# Side-chain swaps in a minibinder against a Streptomyces helix-turn-helix protein

The target was a helix-turn-helix domain-containing protein from Streptomyces, possibly just one domain of it.

Target sequence: MSIPSPADLARRPAPTPPARPARPAAAGAAATTNSRPPLPPRPTPVLTAEEAIAPGKLTKKEHFRRTFLFGLRASRMHAHARLVGHDLMWRAAHATGRIAPNQQPSLETLAAATGLSTGQVDVALAQLHTRGWLQYRVLREGPRAGTRVMSLAIPAAVLEHIRASRTEQAPDRRAR

Its site was mostly helical. It combined a largely nonpolar patch around Ala49 and Ile53, a loop carrying His78, and a mixed polar and nonpolar stretch from Ser117 to Arg131. The 66-residue minibinder faced it with two helices.

Starting binder: MELTEKERVAVRYLKRIERNAEKAISVFESKSRGAGEEERARLFKDAIDDLESFANDARLFLRYAE

The predicted pose of the binder on its target:
């Protein structure tokens, strides 16, 4: 039985990365049009940027740490942003990405851990935040109310892309 | 100014990207002062990589405004 074509799947409200026109070998060979960086797969058509990078909600079968690190690797952010993101994941709760207020690393701590300068870490954190991998919250209660703390997130659009990739990988294992 | 909601959100993120780019340029300027030729070449490549990465971010957010 044939698998639905990418065109059939594209009739869904949101283009998803699973159809993977993003992986045609010919497109790689015709690299002259690749002067523009790869366009992300079309998100769900109704998403704003804020919705696309908002924290995705994992199912009970999804592991935050594993999914975060997988998505971070594939994000194509600057290598420094990916390195800092990996270090933050080691500090965060594996199930949620939260970092306890008393475990919040300083720029100096992150710089020492990654081998980057504090300026480079600052740039990396800014990219992680802009792309939705890092969230800031102001504590509302307790003796540290008013301070800003970091937690990790998986952008909603990235999480959907990862889910779509898993669906397509299942047919690949059996050939049929 | 009559921007759509999607355009207003995208502009907010474009302004964040602009600040990130300024920050990366400032890091390059600060660290390249007094550096030898090999180190300056590495720092320049890092800055170019940052700016290219931010251009990719900008393209991403502009597509969300469509």
């Amino acid at each position: 039985m044939s698998i639905p074509s990418p065109a059939d799947l594209a009739r869904r409200p949101a283009p998803t990365p699973p159809a993977r026109p993003a992986r045609p070998a010919a497109a790689g060979a015709a690299a002259t049009t690749n002067s523009r960086p790869p366009l992300p797969p079309r998100p769900t058509p109704v998403l704003t940027a804020e919705e696309a990078i908002a924290p995705g909600k994992l199912t009970k079968k999804e592991h935050f740490r594993r999914t975060f690190l997988f998505g971070l690797r594939a994000s194509r952010m600057h290598a420094h942003a990916r390195l800092v993101g990996h270090d933050l994941m080691w500090r965060a709760a594996h199930a949620t990405g939260r970092i306890a207020p008393n475990q919040q690393p300083s720029l100096e701590t992150l710089a020492a851990a990654t081998g980057l300068s504090t300026g480079q870490v600052d740039v990396a954190l800014a990219q992680l935040h802009t792309r939705g991998w890092l969230q800031y919250r102001v504590l509302r209660e307790g003796p540290r109310a008013g301070t800003r703390v970091m937690s990790l997130a998986i952008p909603a659009a990235v999480l959907e892309h990862i889910r779509a990739s898993r669906t397509e990988q299942a047919p690949d294992r059996r050939a049929r | 100014m009559e921007l759509t909601e999607k355009e207003r959100v995208a502009v907010r993120y474009l302004k964040r990207i602009e600040r990130n780019a300024e920050k990366a340029i400032s890091v390059f300027e600060s660290k390249s002062r007094g550096a030898g030729e090999e180190e300056r070449a590495r720092l320049f490549k890092d800055a170019i990589d940052d700016l290219e990465s931010f251009a990719n971010d900008a393209r991403l957010f502009l597509r969300y405004a469509e």

All structures and outcomes here were computed, with each swap's effect inferred from a modelled complex rather than measured. Each trial was compared with the parent, meaning the best design up to that point.

## Trial 1: p.Ser53Leu

By prediction, p.Ser53Leu left the binder holding the target far less tightly. Binder Ser53, on helix 2, had rested against target His78 and hydrogen-bonded to its backbone and to target Gln127. With leucine, the binder could not be placed reliably. A bulkier side chain with no hydroxyl probably suited this polar spot poorly.

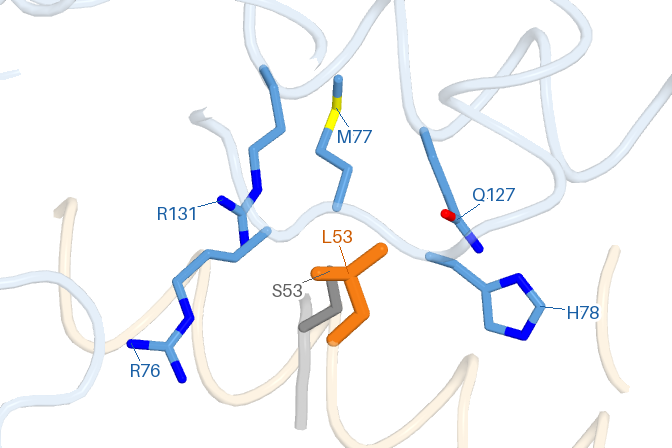
The p.Ser53Leu swap near target His78 and Gln127, with the old side chain gray, the new one orange and target residues blue. The close-ups each come from a single predicted structure, whose polar contacts are dashed; the text goes by what most predictions agree on, which may be fewer bonds.

## Trial 2: p.Tyr13His

Under p.Tyr13His, the modelled interaction was strongly disfavoured. Tyr13, on binder helix 1, had covered target Ala49, Glu50 and Ile53, and the variant had no dependable binding position. Histidine, smaller and more polar, may have been a poor cover for that patch.

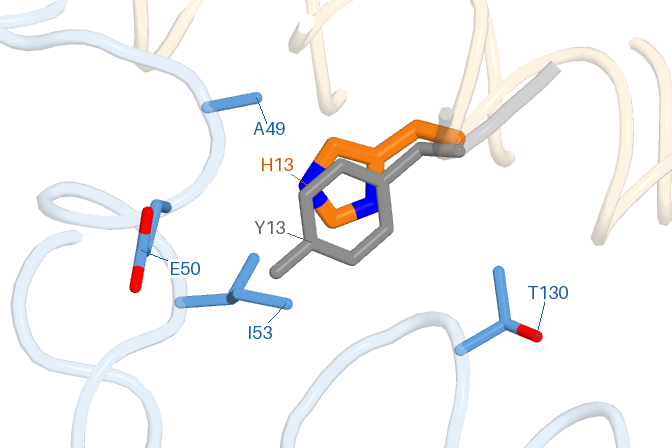
The p.Tyr13His variant laid onto the parent's pose, beside target Ala49, Glu50 and Ile53.

## Trial 3: p.Asp49Thr

The prediction for p.Asp49Thr was a large setback. Asp49, on binder helix 2, had leaned on target His78, and the variant's placement was uncertain. Threonine branches close to the backbone, which can be awkward in a helix, but the original contact hardly explained so large a drop.

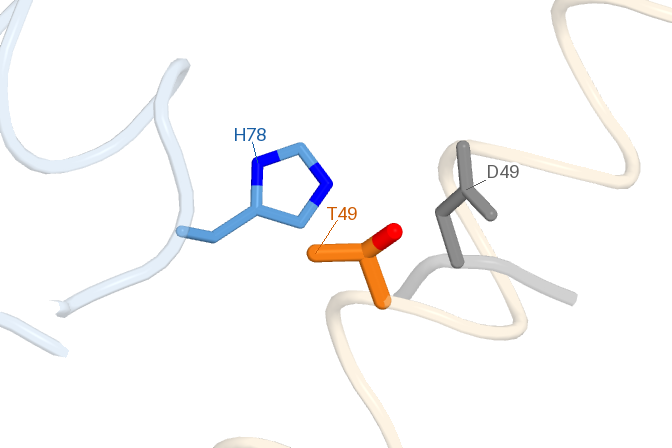
The p.Asp49Thr swap beside target His78.

## Trial 4: p.Arg63Pro

Following p.Arg63Pro, the binder was expected to bind far less tightly. Binder Arg63, near the end of helix 2, had made no consistent target contact, yet no convincing complex emerged with proline. Lacking a backbone NH, proline may have distorted the turn carrying binder Leu60, Phe61 and Tyr64, which all touched the target.

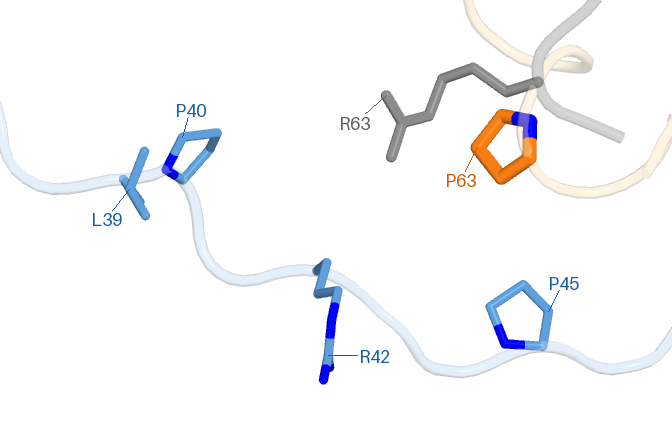
The p.Arg63Pro swap with target Leu39, Pro40, Arg42 and Pro45.

## Trial 5: p.Phe61Ser

In the model, p.Phe61Ser left the binder much more weakly attached. Phe61, on binder helix 2, had nestled against target Ala49, Ile53 and Thr130, whereas the serine variant found no clear docking arrangement. A small polar group likely gave up too much hydrophobic packing.

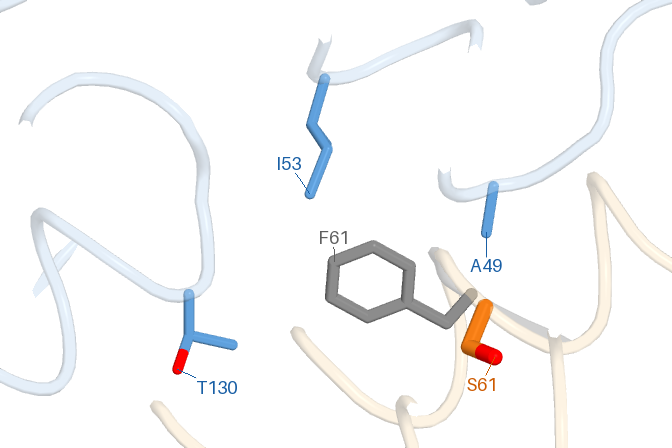
The p.Phe61Ser swap facing target Ala49, Ile53 and Thr130.

## Trial 6: p.Arg63Phe

With p.Arg63Phe, interaction with the target was predicted to be disfavoured. The binder's arginine had lacked a stable partner, and phenylalanine only grazed target Arg42. The contacts did not explain the loss, though replacing a soluble, helix-friendly residue with a greasy ring may have carried a cost.

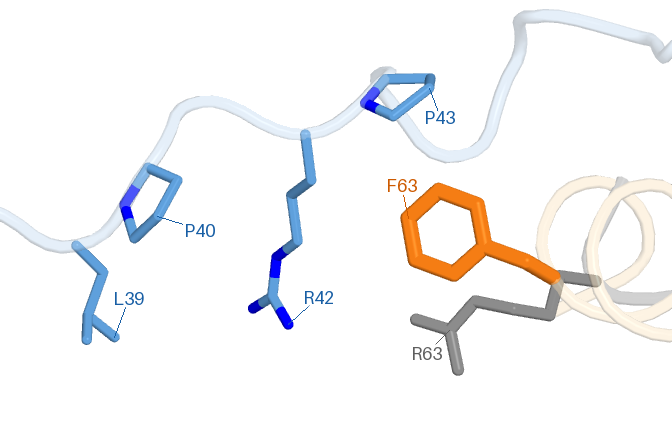
The p.Arg63Phe swap with target Leu39, Pro40, Arg42 and Pro43.

## Trial 7: p.Asp57Glu

For p.Asp57Glu, the computed result was a major setback. Asp57, on binder helix 2, had hydrogen-bonded to target Gln127 and lain against target Arg131 in a salt bridge. Glutamate kept the charge but gave no trustworthy complex, suggesting that its extra methylene pushed the carboxylate out of register.

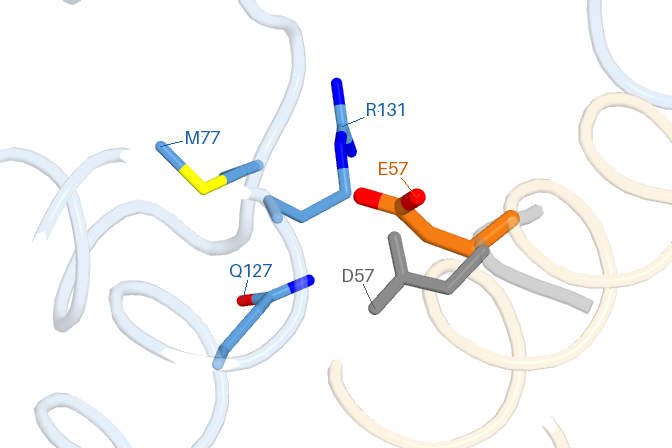
The p.Asp57Glu variant laid onto the parent's pose, near target Met77, Gln127 and Arg131.

## Trial 8: p.Arg16Glu

After p.Arg16Glu, the binder was predicted to bind more tightly. Arg16, on binder helix 1, had only brushed target His129 and Thr130. Glutamate hydrogen-bonded to both and packed against Thr130, while binder Tyr64 gained contact with target Leu47. A shorter side chain that accepts hydrogen bonds apparently matched this polar pair better. This variant became the parent.

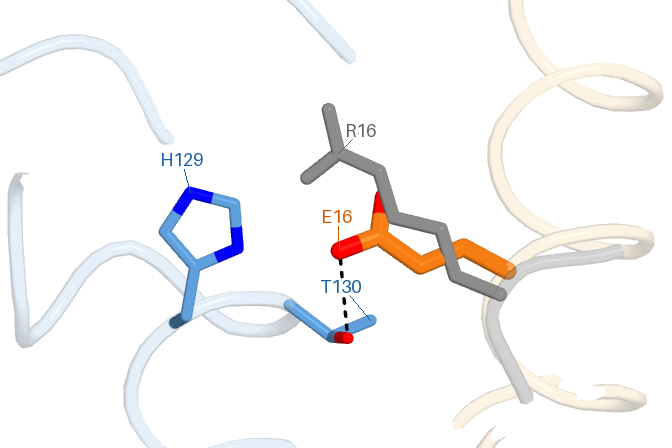
The p.Arg16Glu swap beside target His129 and Thr130.

## Trial 9: p.Lys23Tyr

As modelled, p.Lys23Tyr left the binder gripping far less tightly. Lys23, on binder helix 1, had run along target Asp122 and Val123, forming a salt bridge with the aspartate. The variant's position was unresolved, plausibly because a neutral, rigid ring could not replace that flexible charge pairing.

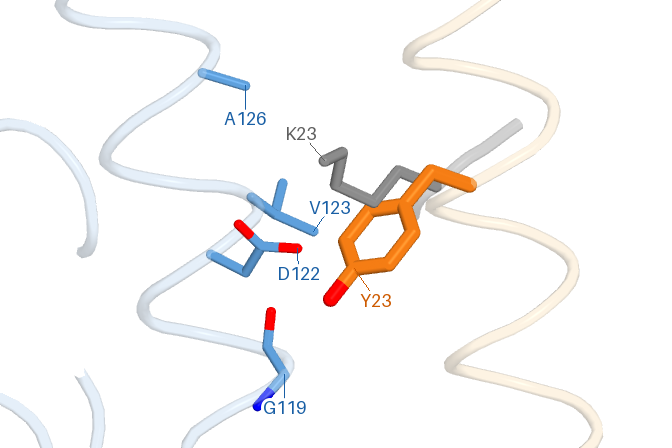
The p.Lys23Tyr variant laid onto the parent's pose, near target Asp122 and Val123.

## Trial 10: p.Val9Ala

Under p.Val9Ala, predicted binding was essentially unaffected. Val9, on binder helix 1, had contacted target Thr48, Ala49 and Glu50. Alanine scarcely reached the first two, and binder Phe54 lost its contact with target Val123. This packing seemed to contribute little, and the parent kept its valine.

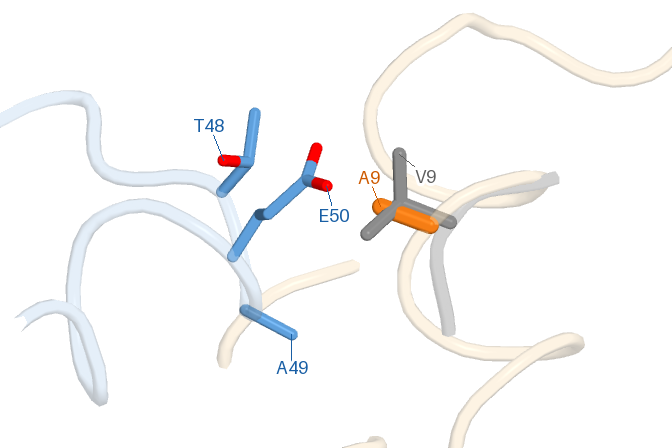
The p.Val9Ala swap beside target Thr48, Ala49 and Glu50.

## Trial 11: p.Lys6Gln

Overall, p.Lys6Gln was a predicted setback. Lys6, early in binder helix 1, had touched target Val46 and Thr48, and glutamine retained only Thr48. Binder Val9 also lost contact with target Ala49, as did binder Tyr64 with target Leu47. Lysine's longer chain may have helped seat this end of the interface.

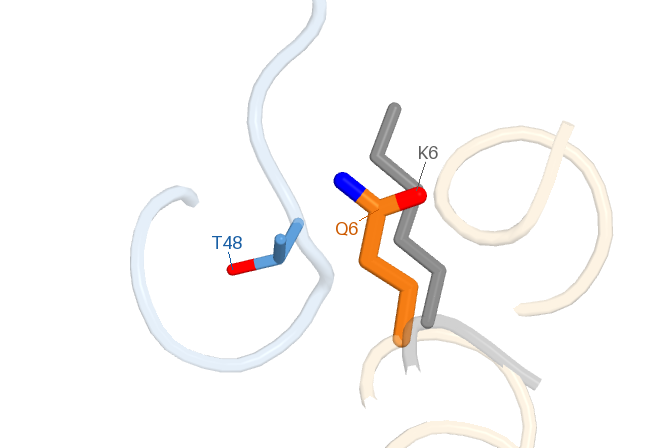
The p.Lys6Gln swap near target Thr48, with the parent laid onto the variant's pose.

## Trial 12: p.Asp49Gly

Following p.Asp49Gly, the binder was expected to bind about as tightly as the parent, and the swap was not kept. In this parent, binder Asp49 only skimmed target His78, as did glycine. Binder Lys6 and Tyr64 lost their contacts with target Val46 and Leu47, respectively. The carboxylate looked dispensable, so threonine's earlier penalty may have reflected its shape or the different parent.

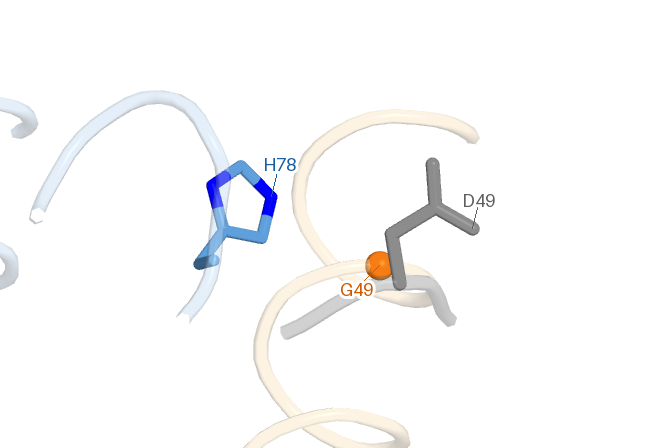
The p.Asp49Gly swap beside target His78.

## Trial 13: p.Asp57Glu

Repeated on the parent carrying Glu16, p.Asp57Glu left predicted binding far weaker. Binder Asp57 had still linked target Gln127 and Arg131, and glutamate again gave no reliable placement. The same result in two backgrounds strengthened the inference that reach mattered here.

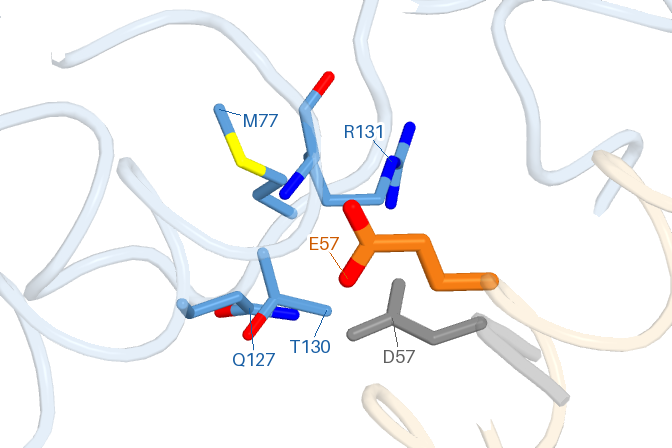
The p.Asp57Glu variant laid onto the parent's pose, with target Gln127, Thr130 and Arg131.

## Trial 14: p.Phe61Ile

Under p.Phe61Ile, the computed interaction was favoured. Binder Phe61 had touched target Ala49, Ile53 and Thr130, while isoleucine kept only Ala49, so contacts alone did not explain the gain. Read alongside serine, the result suggested that the position needed a hydrophobic group, and that a compact one fitted more comfortably. The swap was carried forward.

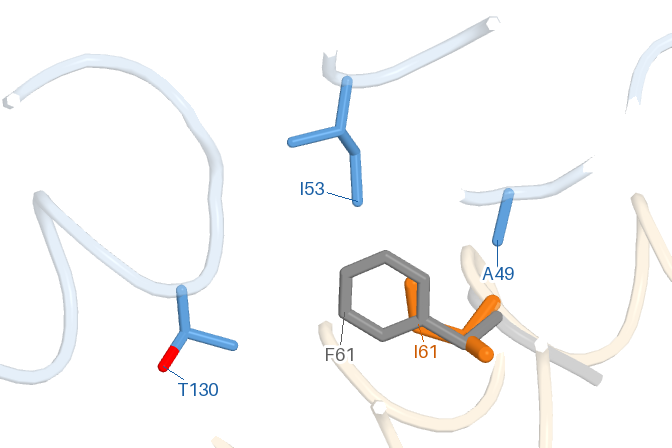
The p.Phe61Ile swap facing target Ala49, Ile53 and Thr130.

## Trial 15: p.Lys31Asp

The prediction for p.Lys31Asp was an improvement. Lys31, on binder helix 1, had hardly reached target Ser117, whereas aspartate hydrogen-bonded to it. Binder Val27 gained packing against target Gln120 and Val123, although binder Lys6 lost contact with target Thr48. A short acceptor probably let this end settle closer to the target, and the swap was kept.

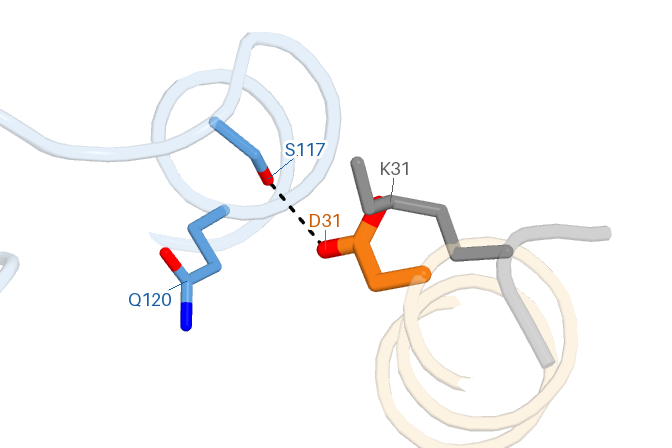
The p.Lys31Asp swap near target Ser117 and Gln120.

## The final design: p.Arg16Glu/p.Lys31Asp/p.Phe61Ile

The top-ranked variant carried these three swaps. Its modelled interface was confident, and it ranked far above the start.

Final binder: MELTEKERVAVRYLKEIERNAEKAISVFESDSRGAGEEERARLFKDAIDDLESFANDARLILRYAE

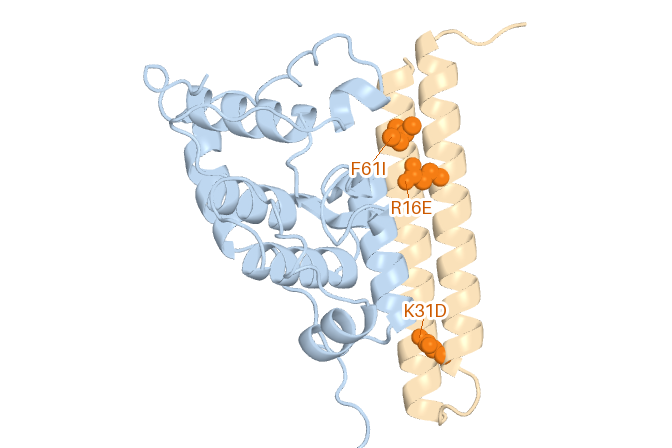
The whole final complex, with the target pale blue, the binder pale orange and side chains differing from the start as orange spheres.

## What this target wanted from a binder

The predictions favoured polar side chains of the appropriate length. Binder Ser53 and Asp57 served the target's His78, Gln127 and Arg131 cluster. On helix 1, binder Glu16 paired with target His129 and Thr130, binder Lys23 with target Asp122, and binder Asp31 with target Ser117.

Around target Ala49, they favoured tyrosine at binder position 13 and a hydrophobic residue at 61, with isoleucine ahead of phenylalanine. At binder position 6, lysine was preferred to glutamine. Binder positions 9 and 49 tolerated alanine and glycine, respectively, without gaining. Other binder contacts, including Arg12, Asn20, Phe54 and Tyr64, were never varied.

The predictions argued against enlarging binder Ser53, lengthening Asp57, trading Lys23 for an aromatic ring, or putting smaller, more polar residues at 13 and 61. They also disfavoured threonine at binder position 49 and proline or phenylalanine at 63, so even positions with little target contact were not free to change.